Reading a nanobody interface on the toxin RelE

A tyrosine on a strand of the bacterial toxin RelE offers a binder both an aromatic ring and a backbone to pair with. Beside it lies a helical surface where leucines and alanines sit among charged side chains. Every structure and every change in binding described here is a computer prediction, with no measurement behind it.

The target sequence: MTWTIKYTSTAKVQLRKLDRPVAARILDYMDQRVAILDDPRTLGKALSGNLGGLWRYRVGDCRVICEIQGTSVSILVVKIGNRREVYR

The starting nanobody: QVQLQESGGGLVQPGGSLRLSCAASGFTGSILLAYWVRQAPGEGREWVSVIGGDDGSTYYADSVKGRFTIARDNVKNTLYLLMDSLKSDDTAVYYCAALLENPREKVWTLHWGQGTQVTVSS

A model of the two together, with the target as the first chain:
């Protein structure tokens, strides 16, 4: 099973702010490590509180905040940034 | 339907040059980020070069810096990798990738080509 990784407008803006190789590393991690898993929750951690229901991956110093959409077999990346920026 | 197609690979002697192309079809939106990776037999994937879609900024892995040039033709929607001073260590399958807008869903998705073989051998 291969998951489709989608990036929101917010995530796109945040990717644009990153150094080019950091952004490429995040894209590659999501596509080559996460998207190929039968269960994408095998990596990363669940979030709670205001971000409850979302999932978080770490790539270097960055966090990738996602909504895992099981019905459509897709993962929607909603926020990307370092710890200070992504959690606010 | 968006498709990426690499071309330009082949057999070349050490010190030679190649130009790889990655043509995008079925796409009318913006490219946020595009890059090349390579994978040699029995090895993991290595990032080679990245170009920003909005500002044209470029990055090169240390192993290729000064020898490879990434470029983009926005009119043709084609990504290039100009490879000079090739060495046997550059032998690999080269893949292009691009983060492209899906205008119907208002999201961006990453697309890959099938790869093109580069072999540097005397």
């Amino acid at each position: 099973m291969t998951w489709t990784i989608k990036y929101t407008s917010t995530a796109k803006v945040q990717l644009r702010k990153l150094d080019r190789p950091v952004a490429a590393r995040i894209l590659d991690y999501m596509d080559q490590r996460v998207a190929i898993l039968d269960d994408p929750r095998t990596l990363g951690k669940a979030l709670s509180g205001n971000l409850g229901g979302l999932w978080r991956y770490r790539v270097g110093d960055c966090r990738v905040i996602c909504e895992i959409q099981g019905t459509s077999v897709s993962i929607l990346v909603v926020k990307i940034g370092n710890r200070r920026e992504v959690y606010r | 339907q968006v498709q990426l197609q690499e071309s330009g690979g082949g057999l070349v002697q050490p010190g030679g040059s190649l130009r790889l192309s990655c043509a995008a079809s079925g796409f009318t939106g913006s490219i946020l980020l595009a890059y090349w990776v390579r994978q040699a037999p029995g090895e993991g994937r290595e990032w080679v070069s990245v170009i920003g879609g909005d500002d044209g900024s470029t990055y090169y892995a240390d192993s290729v810096k000064g020898r490879f040039t990434i470029a983009r033709d926005n009119v043709k929607n084609t990504l290039y990798l100009l490879m000079d001073s090739l060495k046997s260590d550059d032998t690999a399958v080269y893949y292009c990738a691009a983060l492209l807008e899906n205008p119907r869903e208002k999201v961006w998705t990453l697309h890959w080509g099938q790869g093109t073989q580069v072999t540097v051998s005397s």

Residues are numbered sequentially along each chain, not by an antibody scheme. At the start, the nanobody's CDR1 and CDR2 loops face RelE's helical surface, while CDR3 runs along RelE's Lys6 and Tyr7 and reaches its Leu27. Every swap is made in the binder, and each variant is compared with the baseline, the best design so far.

What does serine in place of Thr109 do in CDR3? The modelled interface stays about the same. Threonine rests against target Lys6, whereas serine only grazes target Ile5 and Tyr7, so the lost methyl group appears to contribute little.

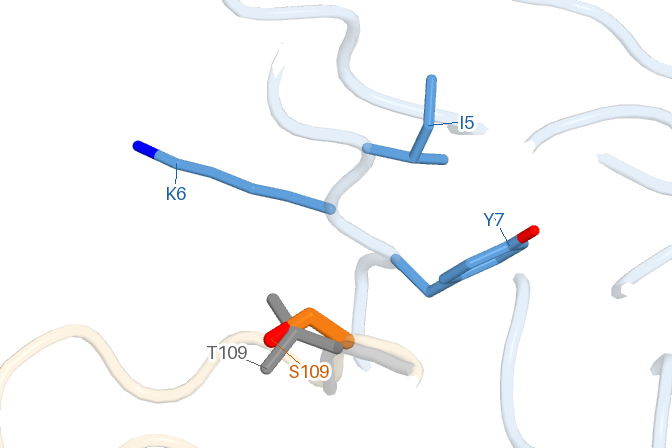
Serine in place of Thr109 near target Ile5, Lys6 and Tyr7, with the old side chain gray, the new one orange and target residues blue. These views use one predicted model apiece and draw its polar contacts as dashes; only those that persist from model to model count as bonds in the text.

How does tyrosine in place of Glu105, also in CDR3, fare? There is little change in the modelled interface. A salt bridge to target Lys6 disappears and tyrosine finds no lasting partner, suggesting that this charge pair is dispensable.

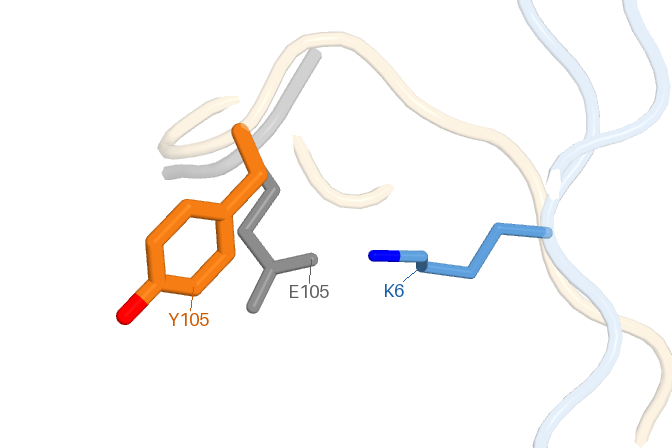
Tyrosine in place of Glu105, with target Lys6.

What follows from alanine in place of Val50 in CDR2? The modelled interface holds level. Valine lies against target Arg20 and Ala24, while alanine scarcely reaches Arg20. Binder Leu32 also loses target Leu15, and binder Tyr59 loses target Pro21, at no evident cost.

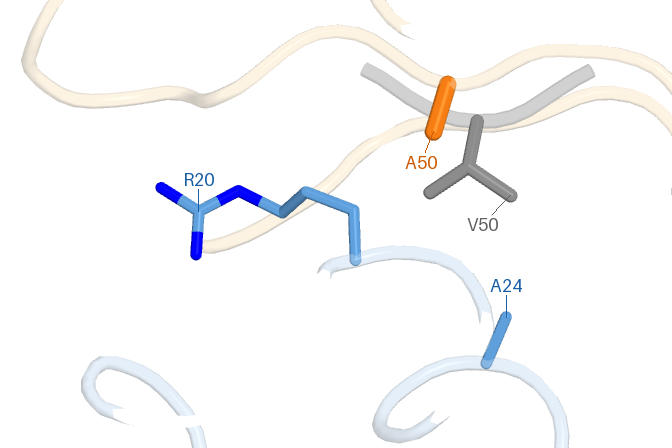
Alanine in place of Val50, with target Arg20 and Ala24.

What if CDR3 takes both leucine in place of Glu105 and phenylalanine in place of Trp108? Together they leave the modelled interface much as it was. The bridge to target Lys6 goes. Phenylalanine keeps tryptophan's backbone hydrogen bond to target Tyr7 and its contact with Lys12, and leans on Tyr7 instead of Thr8 and Ser9.

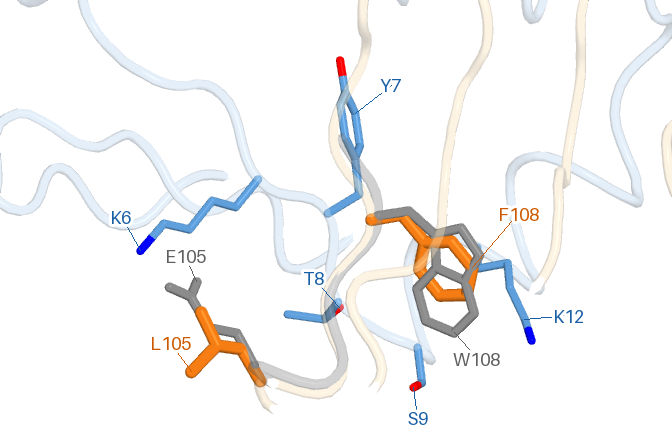
Leucine in place of Glu105 and phenylalanine in place of Trp108, with target Lys6, Tyr7 and Lys12.

What comes of isoleucine in place of Lys106 in CDR3? The modelled interface deteriorates sharply, and the variant cannot be placed reliably on RelE. Lysine only brushes target Ser9, so its contacts do not explain the loss.

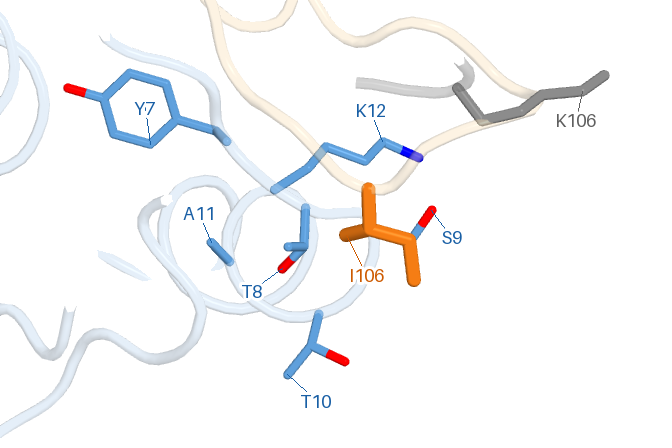
Isoleucine in place of Lys106, laid onto the baseline's pose near target Tyr7 through Lys12.

How about tyrosine in place of Leu33 in CDR1? The modelled interface is essentially unchanged. Leucine touches target Arg20, Ala24 and Leu27; tyrosine keeps to Arg20, hydrogen bonding with it and with the backbone of Arg16. Binder Ser57 gains a bond to that same Arg20, but binder Leu32 and Val50 lose packing, so gains and losses may cancel.

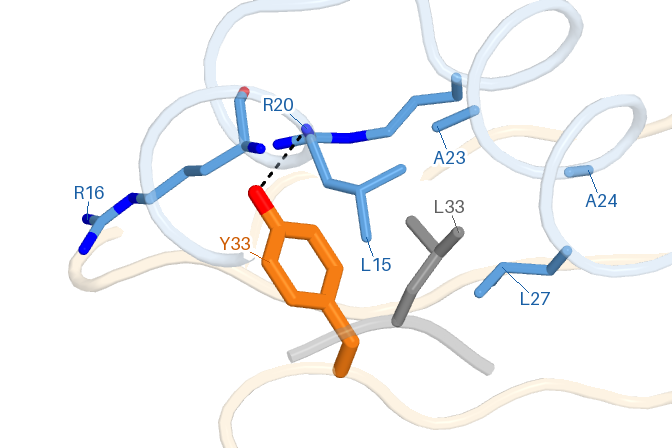
Tyrosine in place of Leu33, with target Arg16, Arg20, Ala24 and Leu27.

What happens with tryptophan in place of Leu99 in CDR3? The modelled interface deteriorates greatly. Leucine nestles against target Tyr7 and Leu27, but with tryptophan no dependable binding arrangement emerges. The double ring is plausibly too bulky for this space.

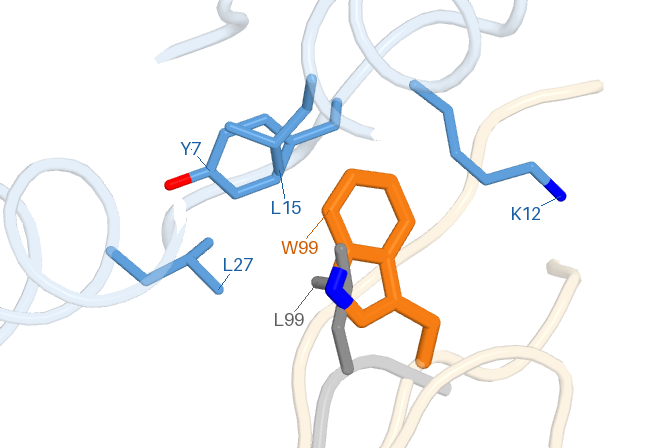
Tryptophan in place of Leu99, with target Tyr7, Leu15 and Leu27.

And isoleucine in place of Thr109? The modelled interface improves, and this variant becomes the baseline. Isoleucine keeps the contact with target Lys6 and extends to Thr4. Both side chains branch near the backbone, as suits a strand, but the longer, nonpolar one probably covers more of RelE than threonine or serine can.

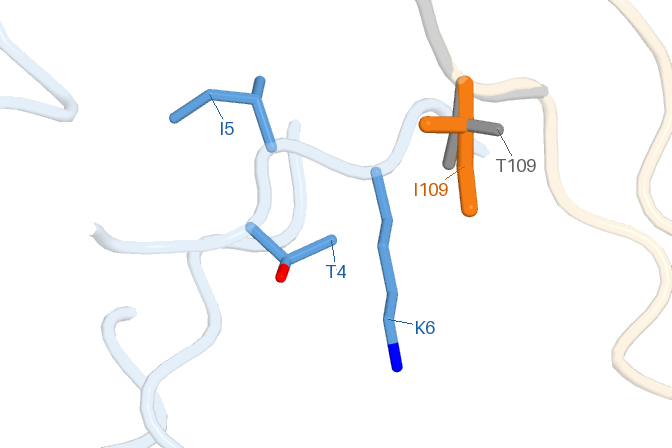
Isoleucine in place of Thr109, with target Thr4, Ile5 and Lys6.

What is the effect of asparagine in place of Trp108? The modelled interface deteriorates severely, leaving the binder's position uncertain. Tryptophan pairs its backbone with target Tyr7 and lies against Lys12. Asparagine has the same backbone groups, so the missing ring surface is the likelier cause.

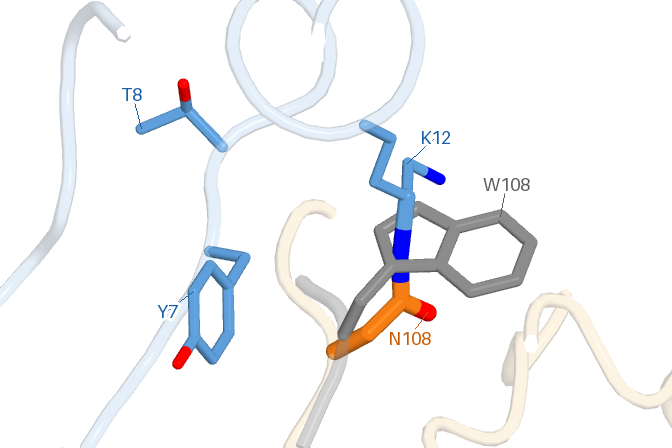
Asparagine in place of Trp108, with target Tyr7, Thr8 and Lys12.

What do phenylalanine in place of Leu99 and leucine in place of Glu105 do together? The modelled interface improves greatly, and both swaps join the baseline. Phenylalanine retains target Tyr7 and Leu27 and adds Leu15, which binder Leu32 gives up, while binder Leu33 gains contact with target Leu27. Binder Leu105 forfeits the bridge to target Lys6 and holds nothing steadily. Fuller packing of a hydrophobic patch is a plausible reason, though this pair alone cannot assign the credit.

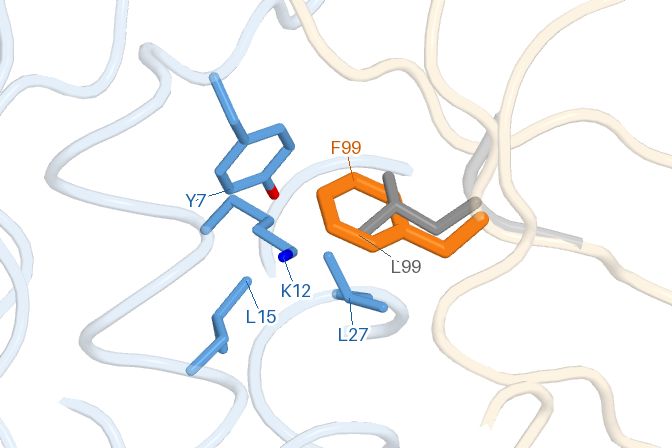
Phenylalanine in place of Leu99, with target Tyr7, Leu15 and Leu27.

What about isoleucine in place of Asp55 in CDR2, combined with valine in place of Phe99? The modelled interface deteriorates steeply. Valine reaches target Leu27 but neither Tyr7 nor Leu15. Isoleucine cannot keep aspartate's salt bridge to target Arg20, and neighbouring binder Asp54 loses its own bridge to that arginine. Lost packing, lost charge pairing or both could be responsible.

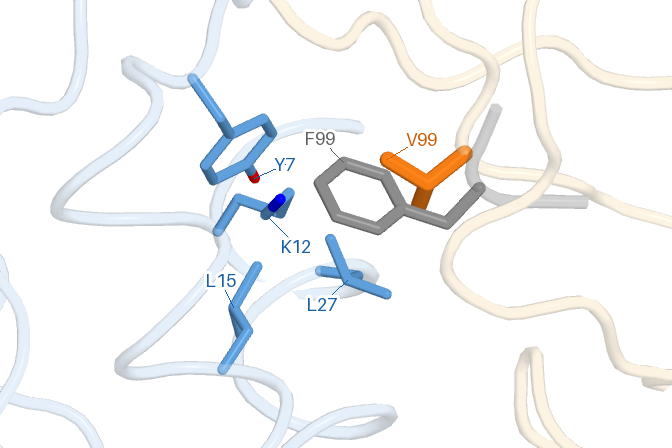
Valine in place of Phe99, with target Tyr7, Leu15 and Leu27.

How does leucine in place of Phe99 fare on its own? The modelled interface deteriorates by a wide margin. Leucine still touches target Tyr7 and Leu27 but leaves Leu15 to binder Leu32. Since binder Leu105 remains, this variant isolates the value of phenylalanine, which seems to fill a space that leucine underfills and tryptophan overfills.

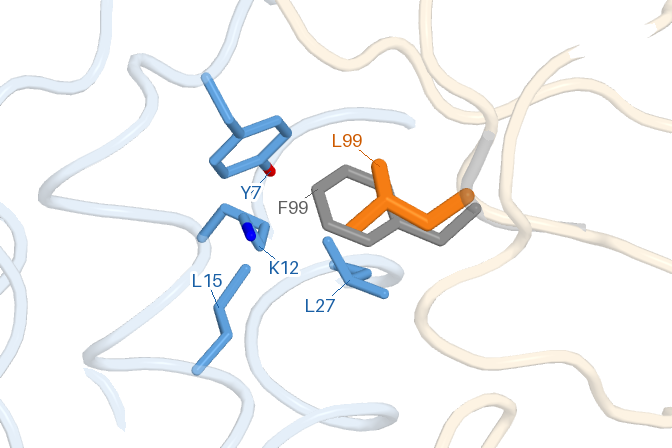
Leucine in place of Phe99, with target Tyr7, Leu15 and Leu27.

What results from isoleucine in place of Leu110 in CDR3? The modelled interface deteriorates heavily. Both isomers sit against target Leu27 and Asp31, so the contacts offer no explanation. Branching closer to the backbone may fit this spot less well.

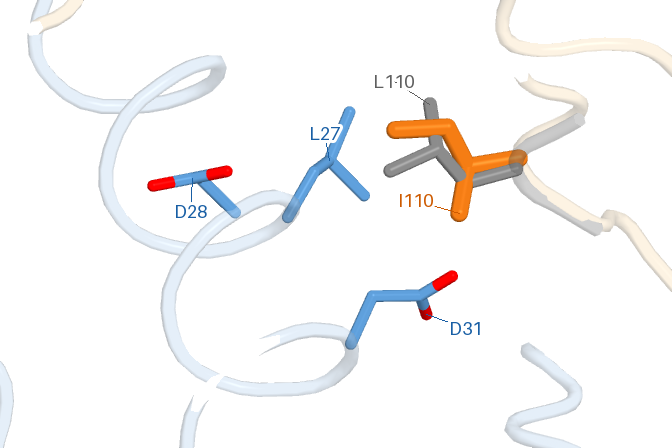
Isoleucine in place of Leu110, with target Leu27, Asp28 and Asp31.

What does phenylalanine in place of Trp108 do on the present baseline? The modelled interface deteriorates sharply. Where tryptophan holds target Tyr7 and Lys12, the variant yields no trustworthy complex. The same swap is tolerated in the earlier variant with binder Leu99 and Thr109, so its effect apparently depends on the rest of the loop.

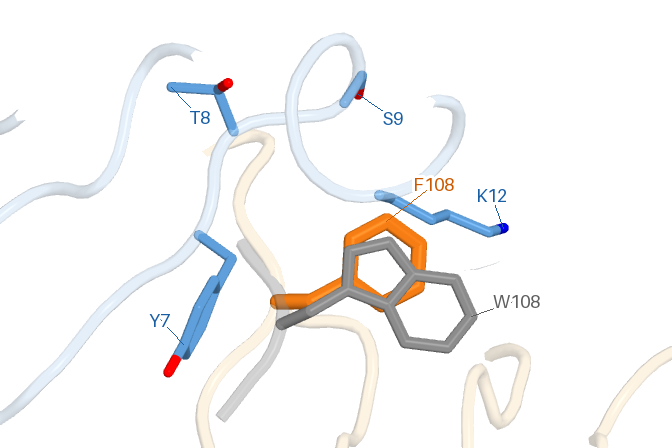
Phenylalanine in place of Trp108, with target Tyr7, Ser9 and Lys12.

What if tryptophan in place of Leu32 in CDR1 accompanies aspartate in place of Tyr59 in CDR2? The modelled interface deteriorates greatly. Tryptophan keeps target Lys12 but loses Arg16, and aspartate gives up tyrosine's packing against target Arg20 and Pro21. The binder shifts, and its Leu33, Tyr35 and Arg45 lose contacts too. Neither swap can be blamed separately.

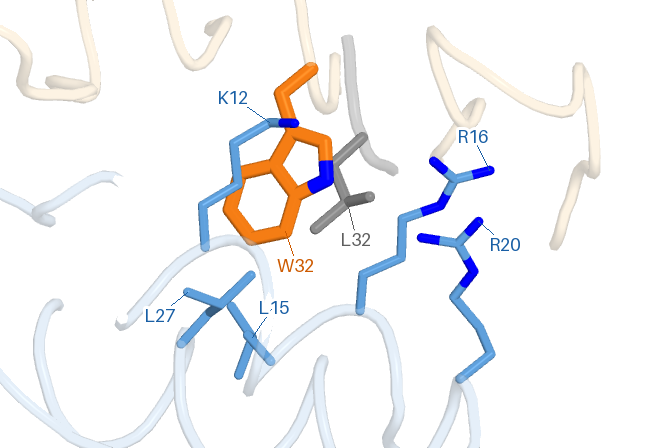
Tryptophan in place of Leu32, with target Lys12, Leu15 and Arg16.

Where does valine in place of Trp108 lead? The modelled interface deteriorates drastically, with no convincing placement of the binder to preserve the contacts with target Tyr7 and Lys12. Nonpolar character alone seems insufficient here; a broad ring probably lies better along the lysine's hydrocarbon stem.

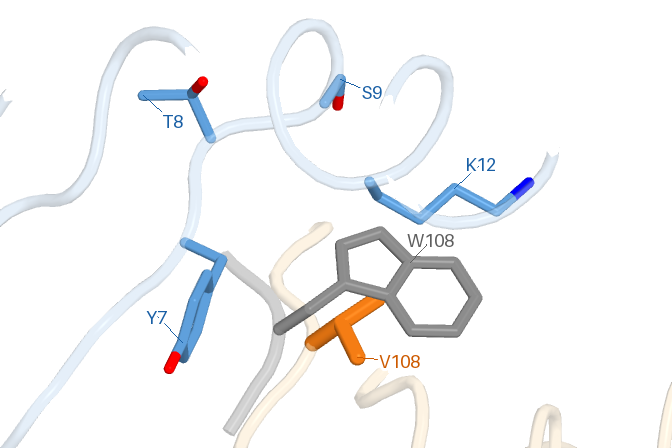
Valine in place of Trp108, laid onto the baseline's pose near target Tyr7 and Lys12.

What happens with tryptophan in place of Gly53 in CDR2? The modelled interface improves, and the swap is carried into the baseline. Neither residue touches RelE consistently, although binder Tyr35 gains a hydrogen bond to target Asp28. The benefit may be indirect, and the contacts do not show how it arises.

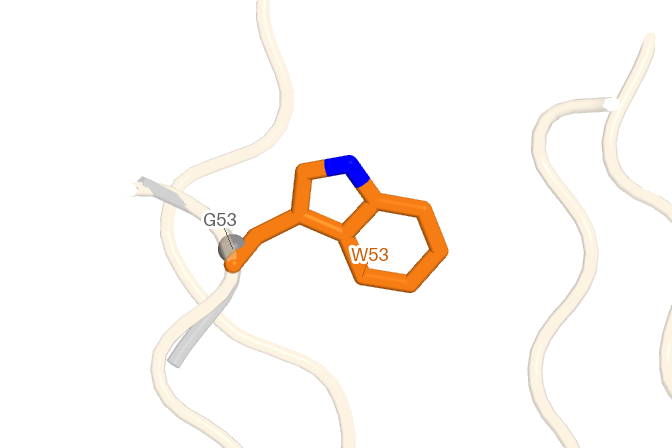
Tryptophan in place of Gly53, with no target residue close enough to draw.

How do glutamine in place of Leu32 and histidine in place of Trp108 fare together? The modelled interface deteriorates severely, and no reliable bound structure results. In the baseline both positions touch target Lys12, with leucine also covering Arg16 and tryptophan bonding to Tyr7. More polar side chains may suit those long basic residues' stems poorly, but the two effects cannot be separated.

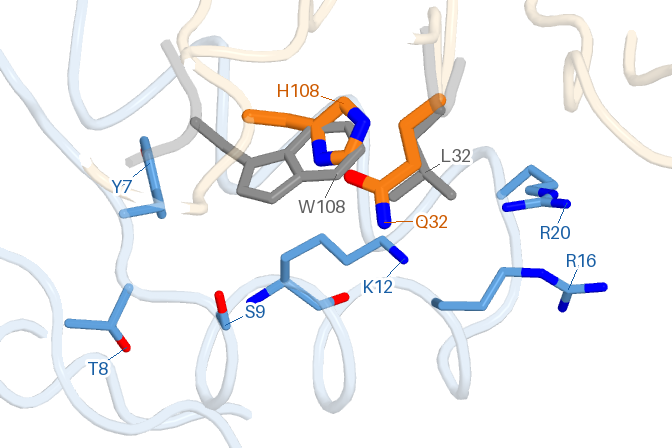
Glutamine in place of Leu32 and histidine in place of Trp108, laid onto the baseline's pose near target Tyr7, Lys12 and Arg16.

What does phenylalanine in place of Trp108 do when the binder carries Trp53? The modelled interface deteriorates, and the baseline stands. Phenylalanine preserves the backbone bond to target Tyr7 and the contact with Lys12, and adds Ser9. Elsewhere, binder Leu33 gains target Ala24 while binder Trp112 loses target Asp28. These exchanges do not clearly explain the decline, though the smaller ring may bury less surface.

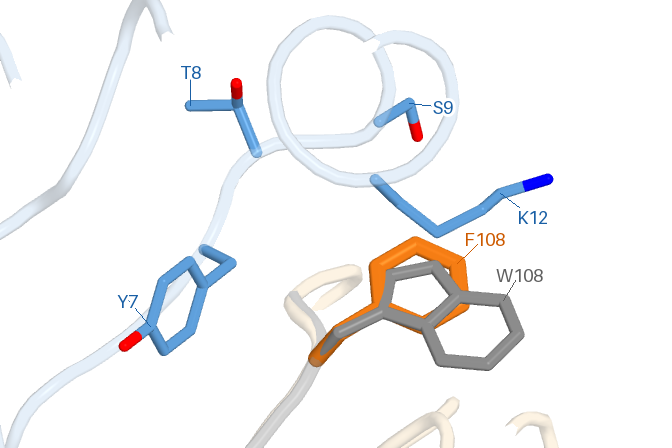
Phenylalanine in place of Trp108, with target Tyr7, Thr8, Ser9 and Lys12.

The best design overall carries tryptophan in place of Gly53, phenylalanine in place of Leu99, leucine in place of Glu105 and isoleucine in place of Thr109. Its interface is modelled with confidence and is predicted to be far better than that of the start.

Its sequence: QVQLQESGGGLVQPGGSLRLSCAASGFTGSILLAYWVRQAPGEGREWVSVIGWDDGSTYYADSVKGRFTIARDNVKNTLYLLMDSLKSDDTAVYYCAAFLENPRLKVWILHWGQGTQVTVSS

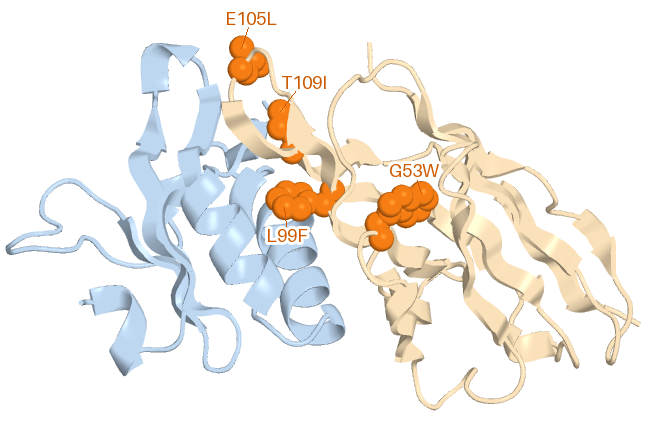
The whole final complex, with RelE pale blue, the binder pale orange and the side chains that differ from the start as orange spheres.

Against RelE, the predictions favor an interface built on closely fitted hydrophobic side chains in CDR3. Binder position 99 does best with phenylalanine, spanning target Tyr7, Leu15 and Leu27. Position 108 prefers tryptophan, with its backbone paired to target Tyr7 and its side chain against Lys12. Position 110 prefers leucine over isoleucine beside target Leu27 and Asp31, while position 109 benefits from isoleucine along target Lys6.

Around this core, the favored design sets its Asp54 and Asp55 against target Arg16 and Arg20, with its Leu32 and Tyr59 packing nearby, although none of these is tested alone. Tryptophan at binder position 53 helps without a steady contact, and the salt bridge from position 105 appears optional. The predictions argue against leucine or tryptophan at 99, small or polar residues at 108, and isoleucine at 106 or 110. Even phenylalanine at 108 is an unreliable substitute for tryptophan.